# Reading substitutions in a minibinder against a bacterial four-helix bundle

The target, a bacterial four-helix bundle protein: MESKKYRHPQIFADVLVLYKQYFQAHSNLPKLFRVTIGSEILSELSSLMRLITLANFKKENSEDWKEAISCLKDIRSRVELLKSYFFVAWEMKLISHGFYADVSNRIESISKQAARWEAWIRKQLTNNKHRS

The starting 64-residue minibinder: DIIKFLEKLKKKLSKNPKGKKEVKIIEKILKDLRSGKDLTKKEIKQIASMIKALVKMYMKMRKQ

The predicted pose of the binder on its target:
Amino acid sequence: MESKKYRHPQIFADVLVLYKQYFQAHSNLPKLFRVTIGSEILSELSSLMRLITLANFKKENSEDWKEAISCLKDIRSRVELLKSYFFVAWEMKLISHGFYADVSNRIESISKQAARWEAWIRKQLTNNKHRS
Amino acid sequence: DIIKFLEKLKKKLSKNPKGKKEVKIIEKILKDLRSGKDLTKKEIKQIASMIKALVKMYMKMRKQ
């Protein structure tokens, strides 16, 4: 059943795993990278956790669902930005090919979960309109 | 280490015509570093902004 397919804790947990994975690698990177691009990666990961939490609070009515969609669009935009941060780090040879592959796979999973969550909310809005 | 990082950043920004101002700033920072000066907090902020600009350029390339 699509209406109960996944839960907010799963996408949040995946972002938290990505945060922990990067944070451990972060300490081994050159200082200049840590205070520049590394801090931006951490900031974007924190923003994802905040936005996921906000979206989860917005599920009581159609206005809440519209706000949750806005949060999810922001989440998806930031996921694309995060992909670009990791790509730049890999291009500058700051992270290994294996690490890049691992984080890229997790980011793609997060992206798909956000897309499915947004689609589910949009379906609820359509169903709600047809009932009235 | 720092010099090699900045030379790589300069090279990546040079591939975009809109990165010319950033390249000139990096060249000045490199000149100062080669003369034995340390990075200032202002220069670290400038480097952070350049990396953000590089990421945004990559994002735009992916969307096209």

The site combines a largely nonpolar target surface (L32, F33, I37, L81, Y85, F87, V88, M92, L94) with charged target residues such as E40, E80, E91 and K93. The binder meets it mainly through helices 1 and 3. Structures and outcomes alike are computed, so every statement about binding is a prediction rather than a measurement.

Each design makes substitutions in the template, the best binder so far, and is compared with it.

## Design 1: D1→P and V55→L

Binder D1, at the chain's tip, has no steady target contact, while V55 in helix 3 rests on target S84, Y85 and V88. What do proline and leucine do here?

Result: Predicted binding is weaker, and the binder cannot be placed reliably. Leucine may crowd valine's niche, though the proline could also contribute.

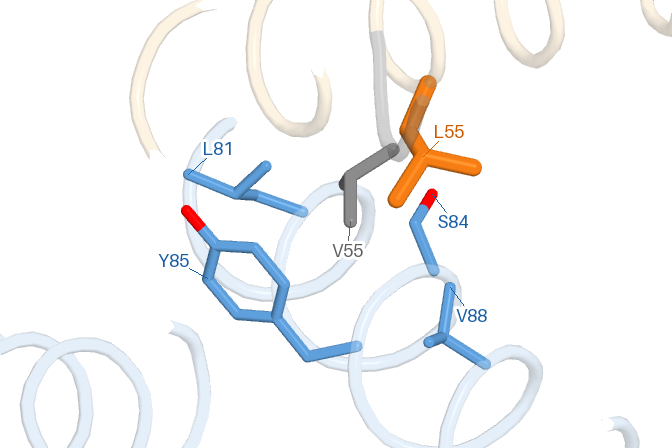
V55→L beside target L81, S84, Y85 and V88, with the old side chain gray, the new one orange and target residues blue. Each close-up shows one of several predicted models, with close polar atoms joined by dashes; the text counts only contacts that most of the models share.

## Design 2: K52→P and Y58→F

In helix 3, binder K52 forms a salt bridge with target E40, and Y58 lies against target F87. How does the pair fare?

Result: The modelled interface deteriorates sharply, leaving no dependable pose. Proline removes a charge and probably distorts the helix, but its effect cannot be separated from losing tyrosine's hydroxyl.

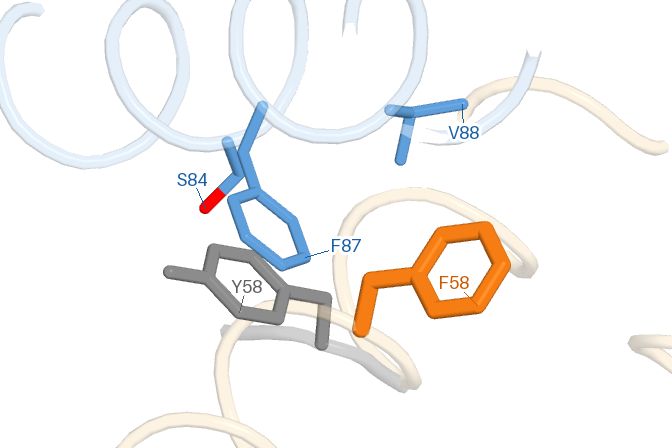
Y58→F, laid onto the template's pose, near target S84, F87 and V88.

## Design 3: I47→V

Binder I47 in helix 3 only grazes target L32 and T36. Does its extra carbon matter?

Result: Predicted binding is essentially unchanged. Valine packs against target L32, so either branched side chain seems adequate. The template stays.

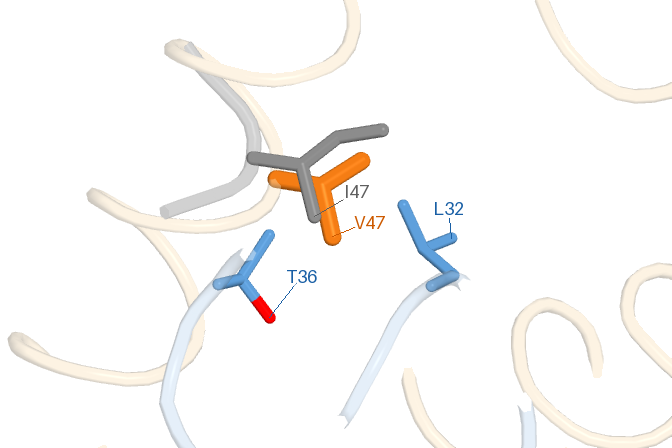
I47→V beside target L32 and T36.

## Design 4: A48→E

Binder A48 in helix 3 sits against target T36. What happens with an acid here?

Result: The modelled interface holds level. Glutamate keeps the T36 contact but approaches the like charge of target E40. Its flexibility may soften the repulsion. Alanine is retained.

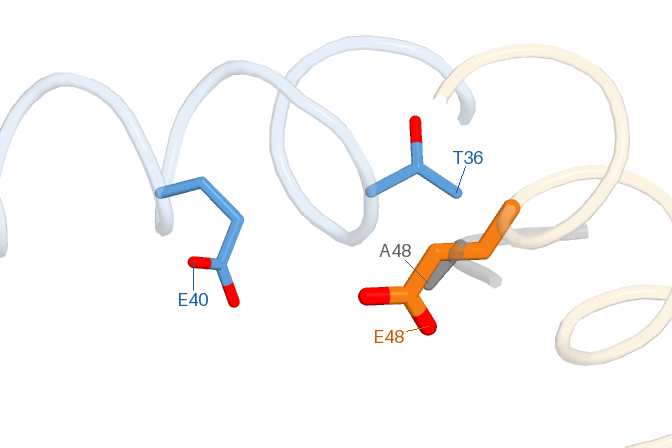
A48→E near target T36 and E40.

## Design 5: I44→S

Binder I44 in helix 3 brushes target V35 and T36. What follows from making it small and polar?

Result: The substitution is predicted to impair binding, and the pose becomes uncertain. Such faint contacts hardly explain this; isoleucine may also support the binder's own fold.

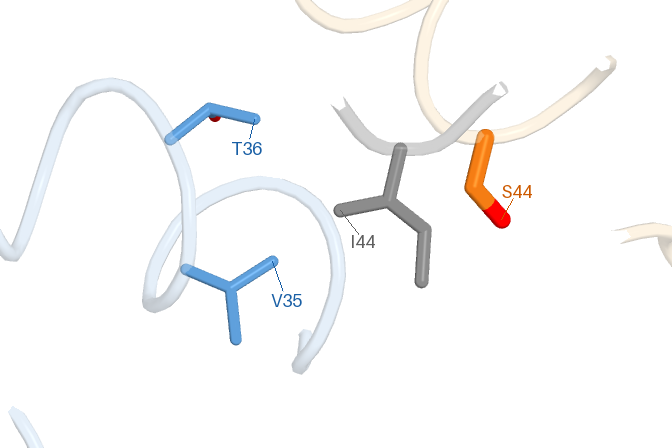
I44→S near target V35 and T36.

## Design 6: A48→S and R62→H

Binder A48 touches target T36. Late in helix 3, R62 bridges to target E80, hydrogen-bonds to its backbone and to S84, and leans on K83. How do serine and histidine compare?

Result: Predicted binding stays about the same. Serine still touches T36, histidine makes no lasting contact, and binder M59 picks up target S84. The arginine's network looks dispensable here, perhaps because water competes for exposed polar contacts. The template stands.

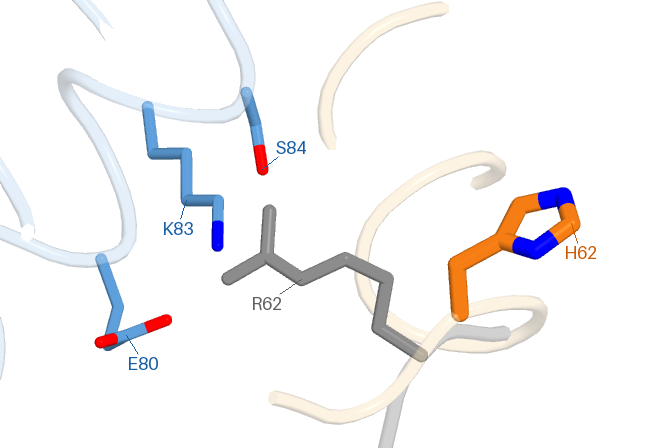
R62→H near target E80, K83 and S84.

## Design 7: A48→S and M59→A

Serine again replaces binder A48 beside target T36, while M59 in helix 3, which covers target E80 and L81, shrinks. What is the effect?

Result: This design is expected to bind much like the template, which is kept. Serine holds T36, alanine only skims target S84, and binder I51 leaves T36. Methionine's packing appears to add little.

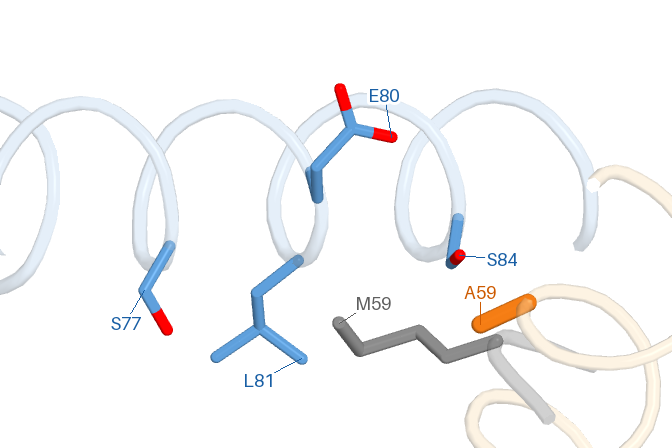
M59→A near target S77, E80, L81 and S84.

## Design 8: L9→D

Binder L9 in helix 1 packs against target M92. How does aspartate behave there?

Result: Predicted binding is weaker, with no trustworthy placement. A short acid is costly to bury and a poor helix former, and either could be responsible.

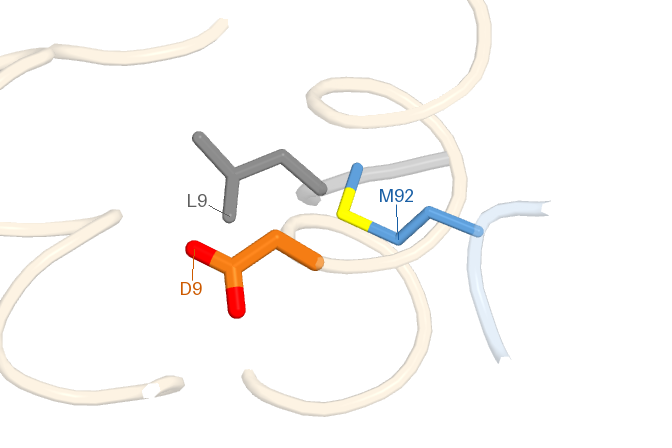
L9→D, laid onto the template's pose, beside target M92.

## Design 9: L9→R

The same binder leucine, next to target M92, now becomes a long, basic residue. What changes?

Result: The modelled interface is comparable, so leucine remains. Arginine has no steady contact, and helix 1 rearranges: binder D1 and I2 gain target M92 and F33 respectively, while F5 loses L32 and L94, and K12 loses E91. Unlike aspartate, arginine favors helices and can probably reach solvent.

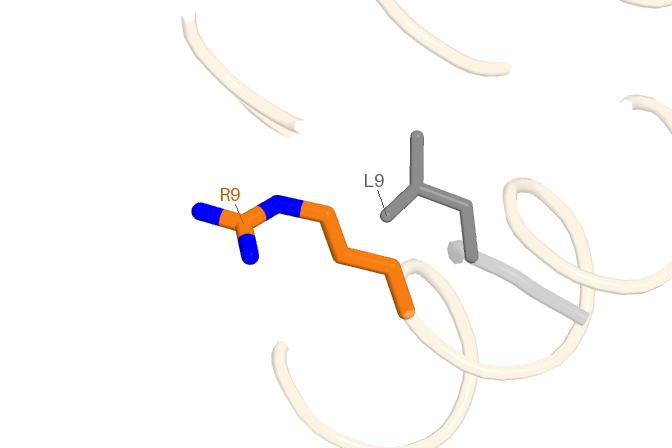
L9→R, with the old binder laid onto the new pose and no target residue close enough to draw.

## Design 10: L9→V

What if binder L9, on target M92, stays nonpolar but gets shorter?

Result: Predicted binding barely moves, and the template is unchanged. Valine loses M92, while binder F5 and I51 lose target L32 and T36 respectively. Aspartate's penalty therefore seems to involve more than a missing contact.

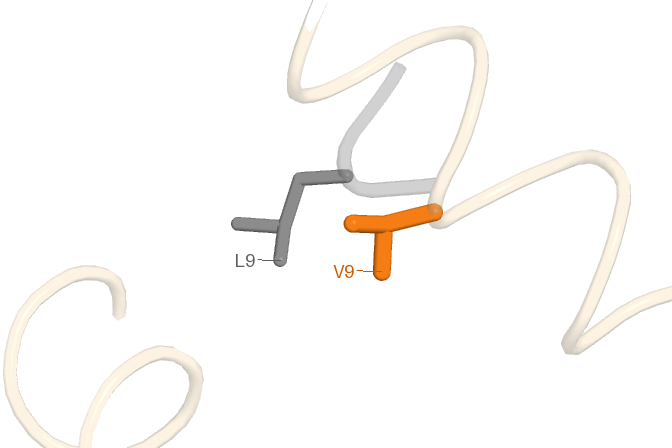
L9→V, with the old binder laid onto the new pose and no target residue within drawing range.

## Design 11: V55→P

Binder V55 nestles among target S84, Y85 and V88. How does proline, of similar size, compare?

Result: This design is expected to be a weaker binder, and its pose is unresolved. Proline lacks the backbone NH that a helix needs, so it likely disturbs helix 3.

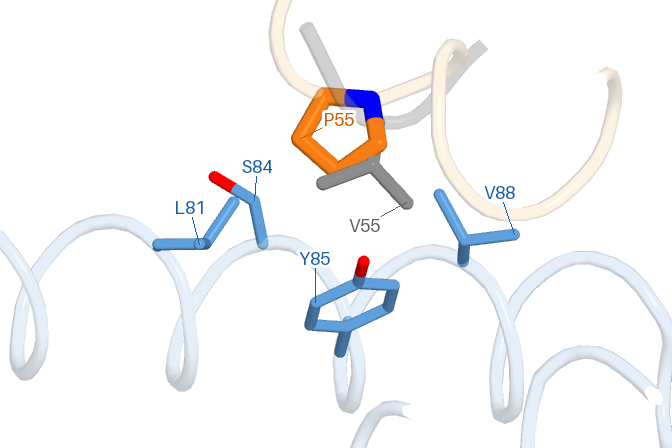
V55→P, laid onto the template's pose, near target L81, S84, Y85 and V88.

## Design 12: K12→F and K52→V

Binder K12 in helix 1 and K52 in helix 3 form salt bridges with target E91 and E40 respectively. What happens when both turn nonpolar?

Result: The pair is predicted to diminish binding, and no clear pose emerges. Leaving both acids unpartnered may be the cost, although design 9 loses the E91 bridge without penalty.

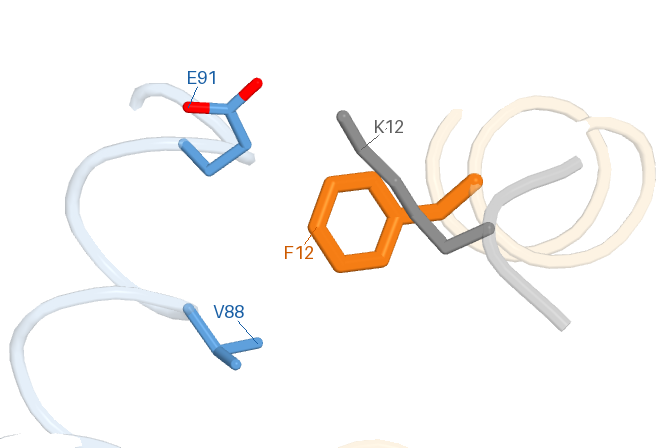
K12→F near target V88 and E91.

## Design 13: F5→R and L30→V

Binder F5 in helix 1 contacts target L32, F33, M92 and L94. Binder L30 in helix 2 has no regular target partner. What do these substitutions bring?

Result: Predicted binding is much stronger, and this design becomes the template. Arginine packs against target F33 and L94 and hydrogen-bonds to the K93 backbone. Binder I2 gains target P30 and L6 gains F33, while I51 loses T36. Helix 1 may be better seated, but V30, still without target contact, could contribute through the fold.

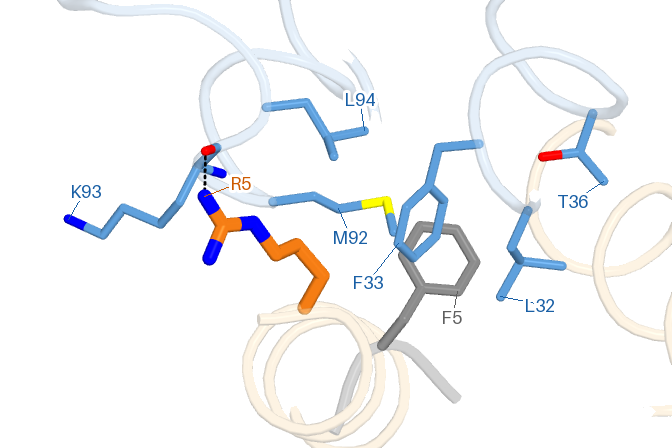
F5→R among target L32, F33, T36, M92, K93 and L94.

## Design 14: K8→I

In the current template, binder K8 in helix 1 lies against target K93. How does isoleucine fare?

Result: The modelled interface improves, and I8 is carried forward. It packs against target M92 as well as K93, while binder R5 gains M92 and I51 gains F33. Added nonpolar packing and relief of like-charge repulsion probably both help.

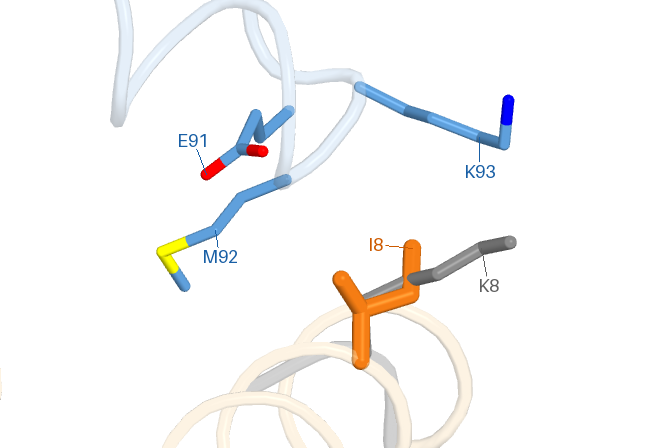
K8→I beside target E91, M92 and K93.

## Design 15: R5→K

Binder R5 touches target F33, M92, K93 and L94 and hydrogen-bonds to the K93 backbone. Does the kind of basic residue matter?

Result: Predicted binding is similar, so R5 stays. Lysine preserves the hydrogen bond and the F33 and L94 packing, which apparently suffices.

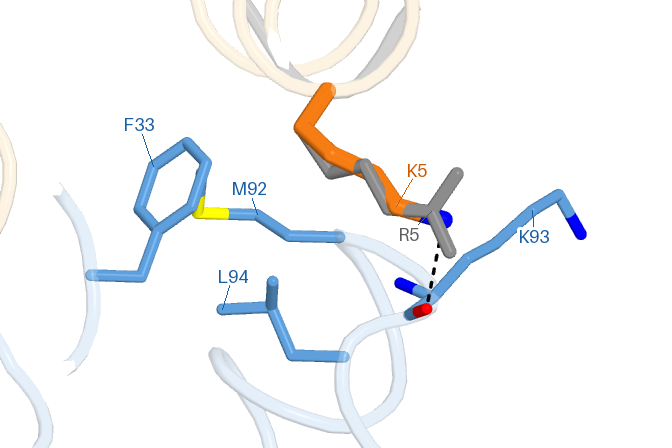
R5→K near target F33, M92, K93 and L94.

## Design 16: K4→E and R5→S

In helix 1, binder K4 scarcely reaches target K93, while R5 bonds to its backbone and contacts target F33, M92 and L94. What do an acid and a small polar residue do?

Result: The pair is predicted to boost binding, giving a new template. E4 forms a salt bridge with target K93. S5 packs against F33 and M92 and hydrogen-bonds to the M92 backbone. Binder Y58 and M59 add packing on target E91 and S84 respectively. Better charge matching is plausible, but neither substitution is isolated.

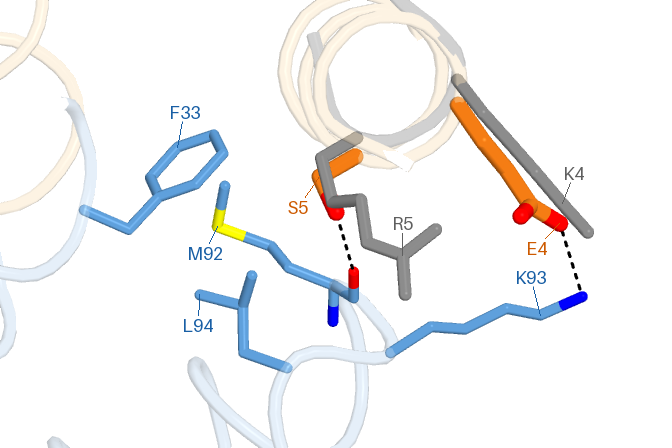
K4→E and R5→S near target F33, M92, K93 and L94.

## Design 17: I51→L and V55→F

In helix 3, binder I51 contacts target F33, I37 and M92, and V55 contacts target S84, Y85 and V88. How does this surface respond to new shapes?

Result: Predicted binding is far weaker. Leucine loses I37, phenylalanine keeps only Y85, and binder Y58 loses target V88 and E91 while gaining S84. The ring may push the helix out of place, though leucine could share responsibility.

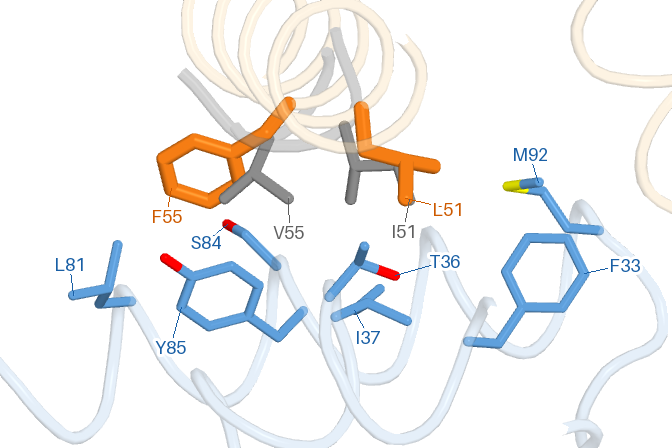
I51→L and V55→F among target F33, T36, I37, L81, S84, Y85 and M92.

## Design 18: L39→V and V55→Y

Binder L39, in a loop, rests on target L32, and V55 on target S84, Y85 and V88. What if one shrinks and the other grows?

Result: The modelled interface deteriorates greatly. V39 hardly reaches L32, and binder Y58 loses its packing on target E91. Tyrosine keeps all of valine's partners, but touching them need not mean fitting well. Either substitution could carry the cost.

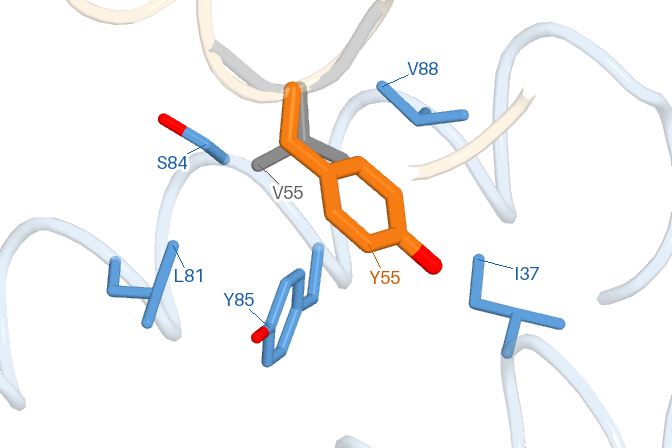
V55→Y near target I37, L81, S84, Y85 and V88.

## What this target wants from a binder

Design 16 is the best overall, carrying K4→E, F5→S, K8→I and L30→V relative to the start. Its interface is modelled with confidence, and its predicted binding is much stronger.

Its sequence: DIIESLEILKKKLSKNPKGKKEVKIIEKIVKDLRSGKDLTKKEIKQIASMIKALVKMYMKMRKQ

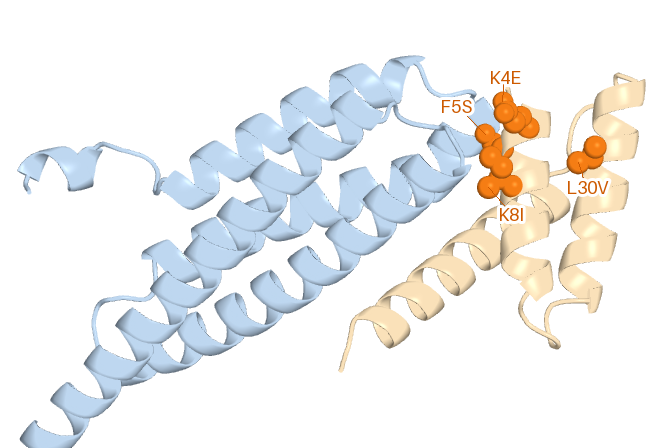
The final complex, with the target pale blue, the binder pale orange and side chains that differ from the start as orange spheres.

On binder helix 1, the predictions favor a nonpolar residue at 8 against target M92 and K93, the one gain traced to a single substitution. With less certainty, they favor an acid at 4 facing K93 and a hydrogen-bond donor at 5 for the nearby target backbone. Binder I2, L6 and L39 cover the target patch of P30, L32 and F33.

On helix 3, they favor keeping I44, I51 and a compact valine at 55, with L54 and Y58 against target V88. Every design replacing V55 has weaker predicted binding, although only proline is tried alone. Binder K12 and K52 complement target E91 and E40. Binder positions 47, 48, 59 and 62 tolerate the replacements tried.

The predictions argue against proline within helix 3, aspartate at 9, serine at 44 and making both 12 and 52 nonpolar, and they suggest avoiding larger side chains at 55.